Nanobody substitutions at a strand surface of CcmA

The binder covers a patch of β-strands on the cell shape determination protein CcmA from Bacteroidales, where valines, leucines and isoleucines lie among asparagines and lysines.

Target sequence: MFFRKKKKVRYESDEEVQVDAFINLPTKTTITGDLRAERAVRVDCDFKGNIVTTERVVISREGRVEGNVKCSSALISGRVRGNIVALEALTLQVPAHIKGNILTKNIYIEPGVVIDGVYKIIEDKSYIVSRDKKNY

Starting nanobody: QVQLVESGGGLVQAGGSLRLSCAASGSISSANYVGWYRQAPGKQRELVAAILMLDVIKYADSVKGRFTISRDNAKNTVYLQMNSLKPGDTAVYYCNLERWRPGTIDDYWGQGTQVTVSS

Backbone model:
């Protein structure tokens, strides 16, 4: 009996249906256009346009996105030039380089990641207090 | 420099409706945050509703289901539709716009419009 690690893929008759299909955008590829999905998306390519999914986005160290990303969660090791909304969580790992703004509920930033922009936490009351400190 | 001008406030009976407008002197399509706040006498200013990046929308719990924030980028205008108004909604309502740049947030406020809800 053989089981695929991660996503619980199975090989024989004692089976468990557990794998959600995902969209894999492979290396050595350039895509121009918008992607709208209800599936997880892995980006290993050069993508020019917006990515919108209700699920997870992974941008590998080979991945480059020029456009906006809206998703439930994201893991990013590559480059993004645009804004990122990760409604639940965002993880940034080296050598990620983000040029744009970030909105998420939870963020983890590995030391050495570059963010050229602002990140903000959704539902952070200190965000409201920080605006009050601007002396309006 | 962006100027914000609120309008549409006034006196209304409980259960009534008002629509607030916030006209901006510049483009709102590039804004990272547009929102409505309110402040009653003697109280801190509080968030009512906001449109964040990529159309993430937030409401205060006290107004969910009664208020709707929207925007018209072509008219550089943000709206707050207020239905089923209660005396506790009485406040000065302020429009807010933020533009997020590396190292700073440009923060713009209107002068406010009074909303009074009578019992």
């Amino acid at each position: 009996m053989f089981f695929r690690k991660k996503k619980k893929v199975r090989y024989e008759s004692d089976e468990e249906v557990q794998v959600d299909a995902f969209i894999n955008l492979p290396t050595k590829t350039t895509i121009t256009g918008d992607l709208r999905a209800e599936r997880a998306v892995r980006v290993d390519c050069d993508f020019k346009g917006n990515i919108v999914t209700t699920e997870r986005v992974v941008i590998s160290r080979e991945g480059r996105v020029e456009g906006n990303v809206k998703c439930s969660s994201a893991l990013i090791s590559g480059r993004v030039r645009g804004n990122i909304v990760a409604l639940e969580a965002l993880t940034l790992q080296v050598p990620a380089h983000i040029k744009g703004n970030i909105l998420t509920k939870n963020i983890y930033i590995e030391p050495g990641v570059v963010i050229d922009g602002v990140y903000k936490i959704i539902e952070d009351k200190s965000y409201i207090v920080s605006r009050d400190k601007k002396n309006y | 420099q962006v100027q914000l001008v609120e309008s549409g406030g006034g006196l209304v009976q409980a259960g009534g409706s008002l629509r607030l407008s916030c006209a901006a002197s510049g483009s709102i399509s590039s804004a990272n945050y547009v929102g409505w706040y309110r402040q009653a006498p003697g109280k801190q200013r509080e968030l009512v509703a906001a449109i964040l990046m990529l159309d993430v929308i937030k409401y205060a719990d006290s107004v969910k289901g009664r208020f709707t924030i929207s925007r018209d980028n072509a008219k550089n205008t943000v709206y707050l539709q207020m239905n089923s108004l209660k005396p506790g909604d009485t406040a000065v309502y302020y429009c807010n716009l933020e533009r997020w740049r590396p190292g700073t947030i440009d923060d713009y406020w209107g002068q406010g419009t009074q909303v009074t809800v009578s019992s």

Every structure and binding effect here is computed rather than measured. Each mutant is made from, and compared with, the template, meaning the best design so far. CDR1, CDR2 and CDR3 are the nanobody's binding loops, and residues are numbered sequentially along each chain, not by an antibody scheme.

1. Q: What do E98->G and I105->K in CDR3 do to the starting design? A: They are predicted to impair binding. Binder E98 forms salt bridges with target K120 and R131, while I105 grazes target V118 and K120. Neither replacement holds a steady contact, and the binder shifts. Removing an acid and adding a base plausibly suits this positively charged area poorly.

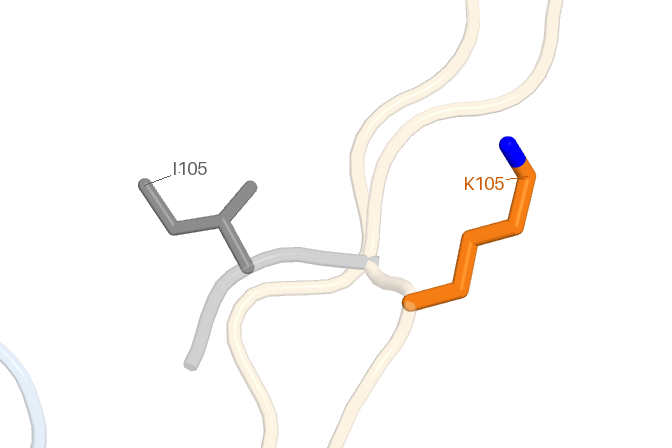
I105->K, with the old binder laid onto the new pose, shows the old side chain in gray and the new in orange; target residues, blue in close-ups, are too distant to be drawn. These views use one predicted model apiece and draw its polar contacts as dashes; only those that persist from model to model count as bonds in the text.

2. Q: How does the CDR2 pair L54->Y and D55->S fare? A: It scores far below the template. Binder L54 rests against target N68, K70 and V85 and makes a backbone hydrogen bond to K70, which binder D55 only brushes. The mutant cannot be placed reliably, so a poor fit for the larger tyrosine is only an inference.

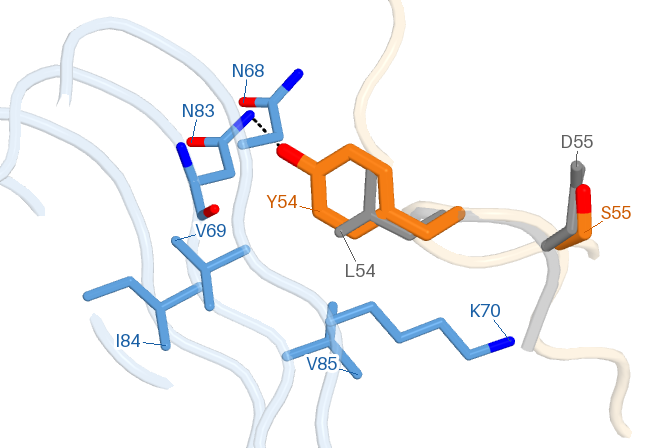
L54->Y and D55->S with target N68, K70 and V85.

3. Q: What follows from Y33->V in CDR1 and T104->G in CDR3? A: The pair is predicted to improve binding, and this mutant becomes the template. Binder Y33 lies against target Y127, whereas V33 has no lasting contact. Binder position 104 skims target V118 before and after. The pose changes, and these contacts do not explain the gain.

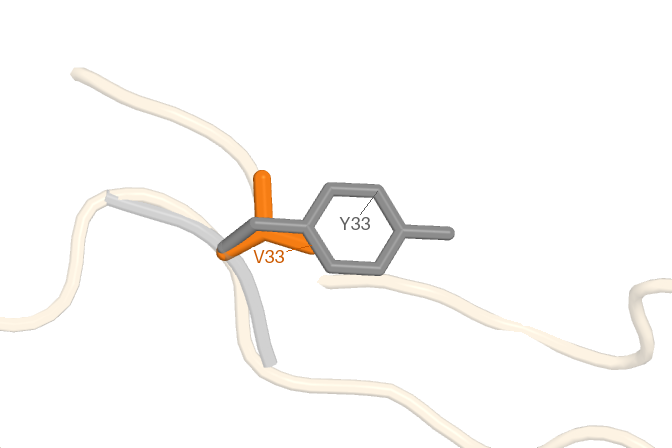
Y33->V, with the old binder laid onto the new pose and no target residue near enough to draw.

4. Q: How do L54->F in CDR2 and E98->L in CDR3 affect the design? A: They are predicted to impair binding severely. In the template, L54 sits against target N68, K70 and V85, and E98 pairs with target K120. No dependable pose emerges for the mutant. Leucine cannot form a salt bridge and phenylalanine may be too bulky, so either could be responsible.

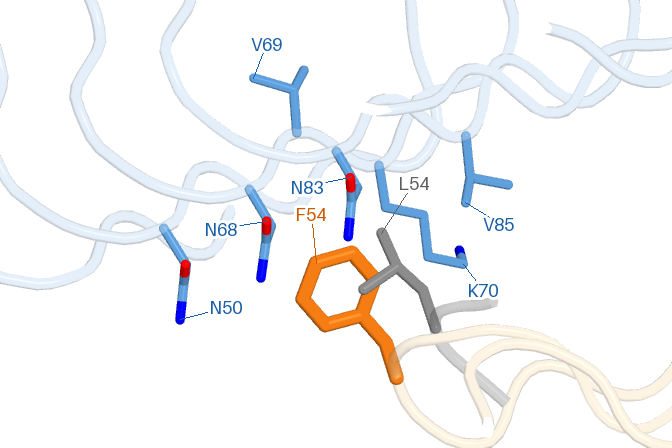
L54->F with target N68, K70 and V85.

5. Q: What about V56->L in CDR2 with W100->L in CDR3? A: This mutant scores far below the template. Binder V56 touches target L103, and binder W100 spreads across target N101, V118 and K120. The new placement is uncertain, but leucine probably cannot cover the area that tryptophan's double ring does.

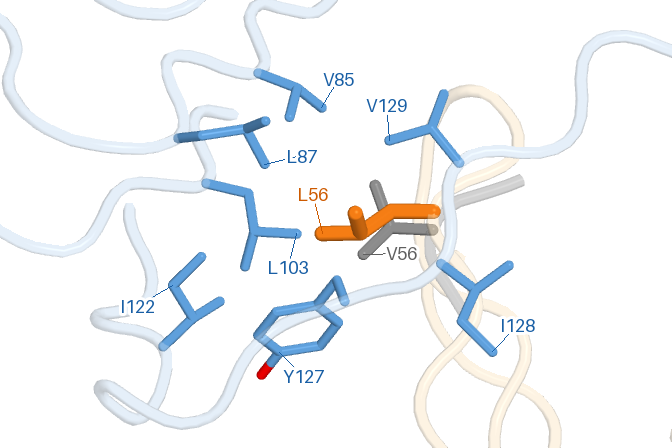
V56->L with target V85, L87 and L103.

6. Q: What happens when CDR3 takes W100->F and R101->G? A: Predicted binding is greatly impaired. In a shifted pose, binder F100 keeps tryptophan's contacts with target N101 and V118 but loses K120. Binder G101 gives up arginine's faint touch on target V118. The smaller ring may lack reach, and glycine may also loosen the loop.

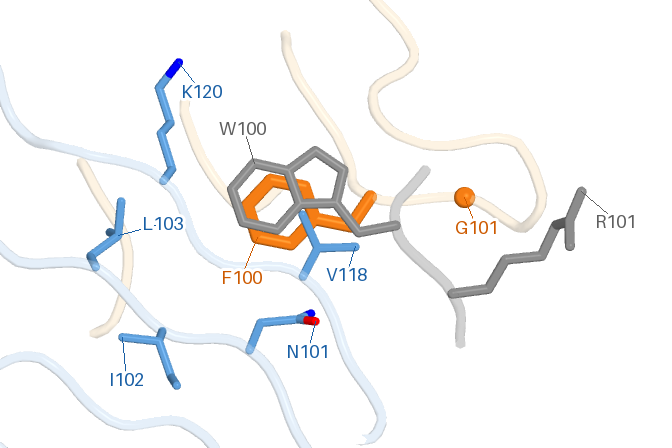
W100->F and R101->G with target N101, V118 and K120.

7. Q: Where do L52->Y and D55->Y in CDR2 leave the design? A: It scores below the template. Binder position 52 trades target L103 for K120 and Y127. Where D55 only grazes target K70, Y55 meets K70, V85 and N135 and shares a backbone hydrogen bond with target S130. As the binder moves, its V56 and Y59 gain target Y127 and I128, respectively, but its L54 loses N68 and K70, hydrogen bond included. The added contacts apparently do not repay the lost ones.

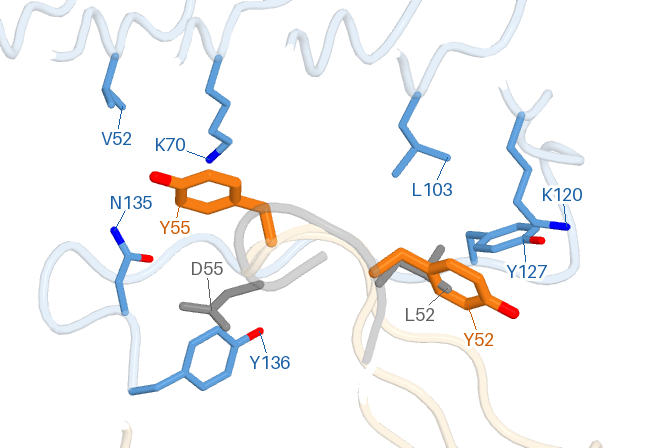
L52->Y and D55->Y with target K70, L103, K120, Y127 and N135.

8. Q: What is the effect of M53->Y and D55->N in CDR2? A: They are predicted to impair binding sharply. Binder M53 nestles among target N83, V85, N101, I102 and L103, while D55 hardly reaches target K70. The mutant has no trustworthy pose. A rigid ring may be unable to fill a site that flexible methionine adapts to.

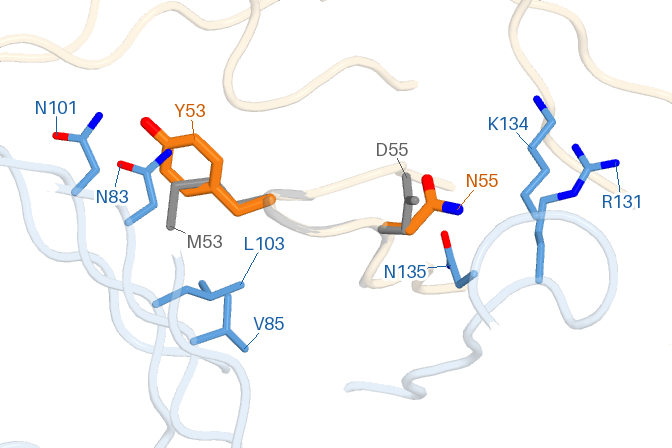
M53->Y and D55->N, laid onto the earlier pose, with target N83, V85, N101 and L103.

9. Q: How do L54->N and D55->G in CDR2 compare with the template? A: They score far below it, with no reliable placement. Asparagine is close to leucine in size but polar, so it probably cannot reproduce leucine's packing against target N68, K70 and V85. Binder D55 has little contact to lose, though glycine could alter the loop.

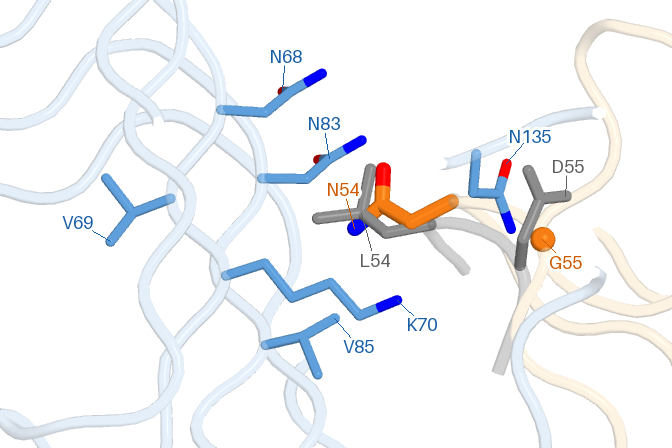
L54->N and D55->G, laid onto the earlier pose, with target N68, K70 and V85.

10. Q: What comes of combining L52->Y and L54->F in CDR2? A: The combination scores far below the template. Binder Y52 retains target L103. Binder F54 keeps all of leucine's contacts and adds target V52 and V69. The pose shifts, perhaps to accommodate the rings, but the contacts alone do not account for the drop.

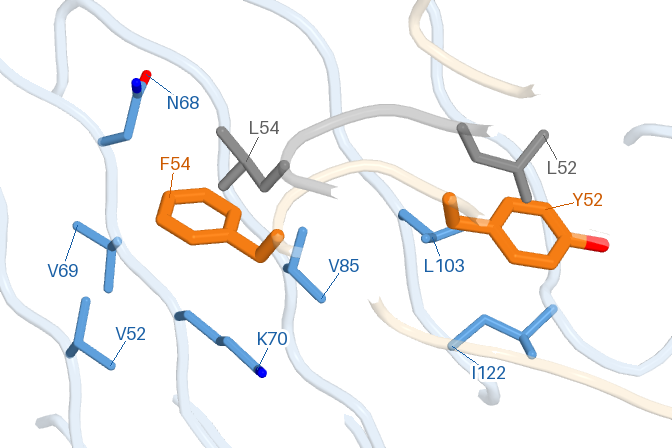
L52->Y and L54->F with target V52, N68, K70, V85 and L103.

11. Q: How does CDR2 respond to V56->W and I57->V? A: Predicted binding is impaired. Binder position 56 leaves target L103 for K70, V85, L87, I128 and S130. In the altered pose, binder position 57, previously without a steady partner, bonds backbone to backbone with target V129, as binder Y59 does with target Y127. Tryptophan may draw the loop toward the target's C-terminal stretch at some cost to its fit on the strands.

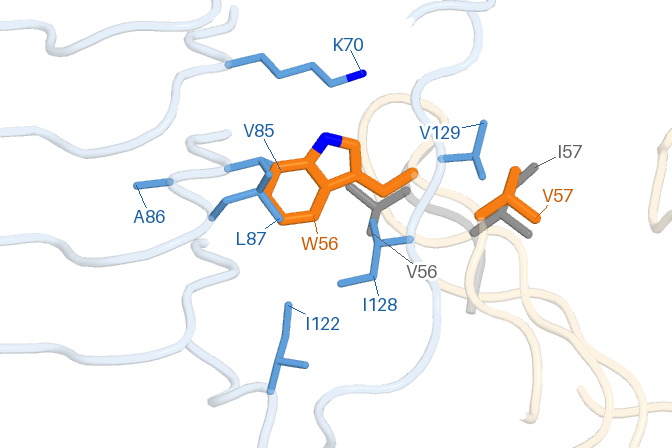
V56->W and I57->V with target K70, V85, L87, I128 and V129.

12. Q: What do N32->Q in CDR1 and E98->H in CDR3 bring? A: The mutant scores below the template. Binder position 32 just brushes target N101 either way. H98 replaces the salt bridge to target K120 with glancing contacts on K120 and Y127, and binder V56 loses target L103 as the pose moves. The missing negative charge is a likely cause.

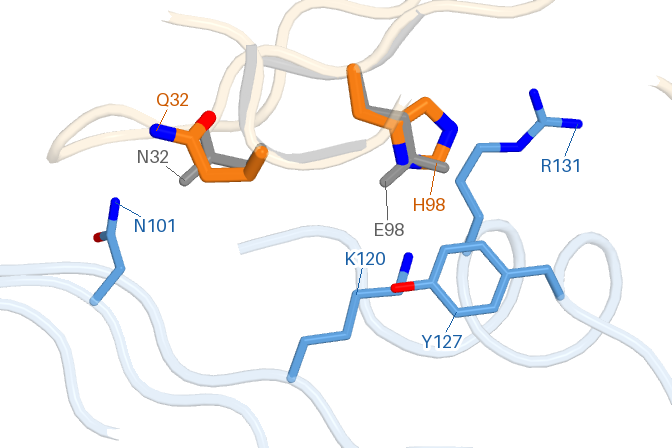
N32->Q and E98->H, with the old binder laid onto the new pose, beside target N101, K120, Y127 and R131.

13. Q: What results from L54->P in CDR2 and E98->R in CDR3? A: They are predicted to impair binding heavily, and the mutant's position is unresolved. Proline constrains the backbone and lacks an amide hydrogen, which could disrupt the hydrogen bond to target K70 along with leucine's packing. Arginine would put a positive charge where glutamate pairs with target K120.

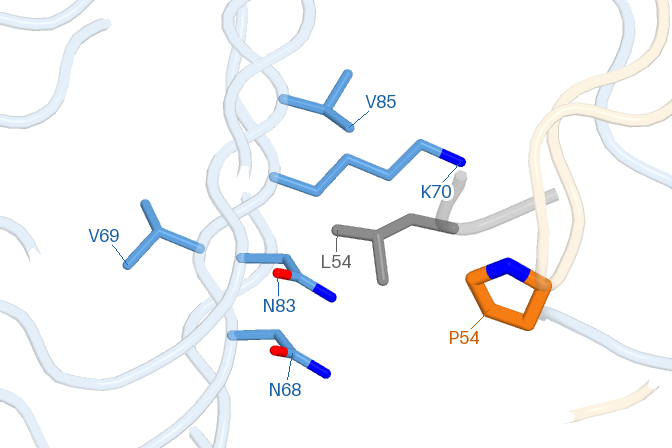
L54->P, laid onto the earlier pose, with target N68, K70 and V85.

14. Q: How do L54->F and D55->Y in CDR2 fare together? A: They score far below the template. No credible pose shows what replaces leucine's contacts with target N68, K70 and V85. D55->Y costs less when paired with L52->Y in mutant 7, which suggests that phenylalanine at 54 is the greater problem.

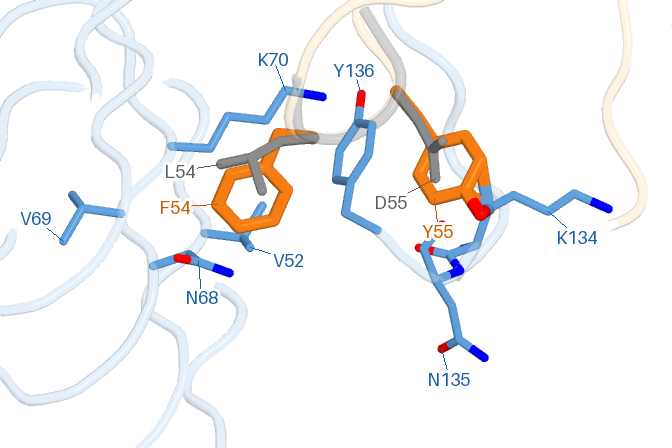
L54->F and D55->Y with target V52, N68, K70 and N135.

15. Q: What happens with S30->N in CDR1 and L52->F in CDR2? A: The mutant scores above the template and replaces it. Binder position 30 has no steady contact in either form, and F52 lies against target L103 as leucine does. In the adjusted pose, binder V56 reaches target V85 and L87 as well as L103. A ring without tyrosine's hydroxyl may suit this nonpolar spot, although the effects of the two substitutions cannot be separated.

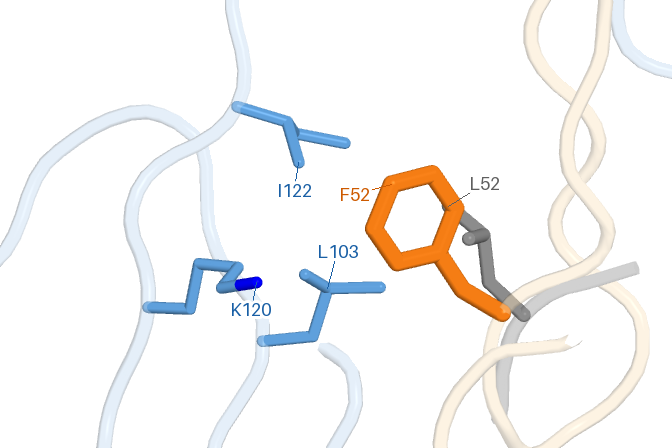
L52->F with target L103, K120 and I122.

16. Q: What is the effect of I57->R in CDR2 and E98->D in CDR3? A: They are predicted to impair binding. Binder position 57 has no stable contact before or after. D98 keeps the charge but loses the salt bridge to target K120, merely grazing R131, and binder I105 loses its packing on target V118 as the pose changes. Aspartate, one carbon shorter, may not reach the lysine.

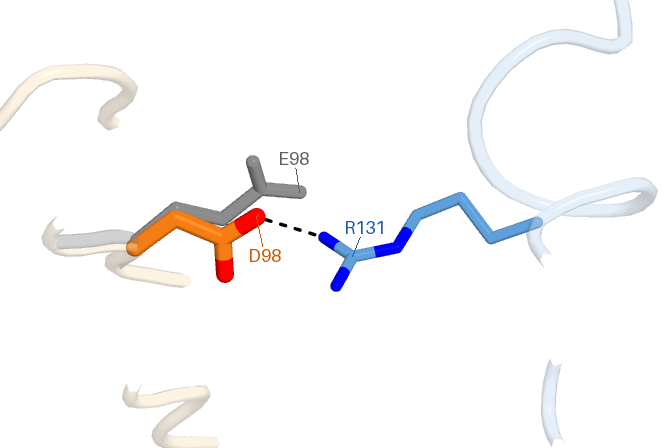
E98->D, with the old binder laid onto the new pose, beside target R131.

17. Q: Where do F52->E and V56->L in CDR2 leave the design? A: It scores far below the template. In a shifted pose, binder E52 still meets target L103 and adds packing and a hydrogen bond with Y127. Binder L56 keeps target L87 and L103 but loses V85. Placing a charge against nonpolar L103 may be costly, and leucine may fit less neatly than valine.

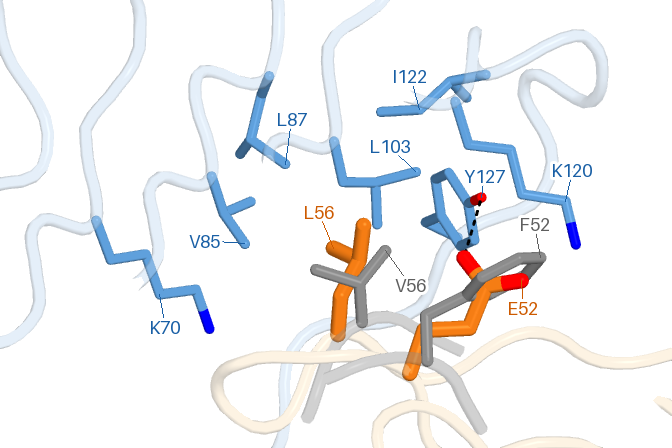
F52->E and V56->L with target V85, L87, L103 and Y127.

The best design overall is mutant 15, which carries S30->N, Y33->V, L52->F and T104->G. It scores far above the starting nanobody, and its interface is predicted with moderate confidence.

Final nanobody: QVQLVESGGGLVQAGGSLRLSCAASGSISNANVVGWYRQAPGKQRELVAAIFMLDVIKYADSVKGRFTISRDNAKNTVYLQMNSLKPGDTAVYYCNLERWRPGGIDDYWGQGTQVTVSS

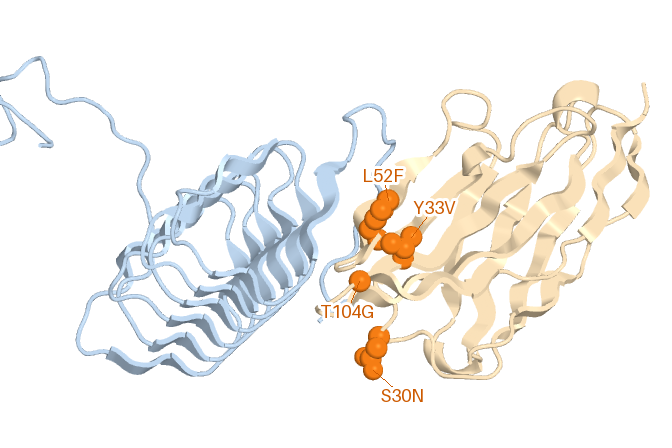
The whole final complex, with the target pale blue, the binder pale orange and the side chains that differ from the start as orange spheres.

Because the substitutions all come in pairs, what this target wants at any single position is an inference. The predictions favor a nonpolar CDR2 on the strands: phenylalanine at 52 against target L103, flexible methionine at 53 among target N83, V85 and N101 to L103, leucine at 54 with its backbone hydrogen bond to target K70, and compact valine at 56 against target V85, L87 and L103. In CDR3 they favor glutamate at 98, with the charge and length to pair with target K120, and tryptophan at 100, which spans target N101, V118 and K120 and makes a backbone hydrogen bond to N101. Binder P102 and I105 add packing on target D116 and V118, respectively.

The predictions disfavor aromatic, polar or proline replacements at binder position 54, tyrosine at 53, tyrosine or glutamate at 52, larger side chains at 56, smaller ones at 100, and loss of the salt bridge at 98. Mutants that gain contacts with the target's C-terminal stretch while giving up strand contacts score below their templates, so the predictions favor preserving the fit on the strands over enlarging the interface.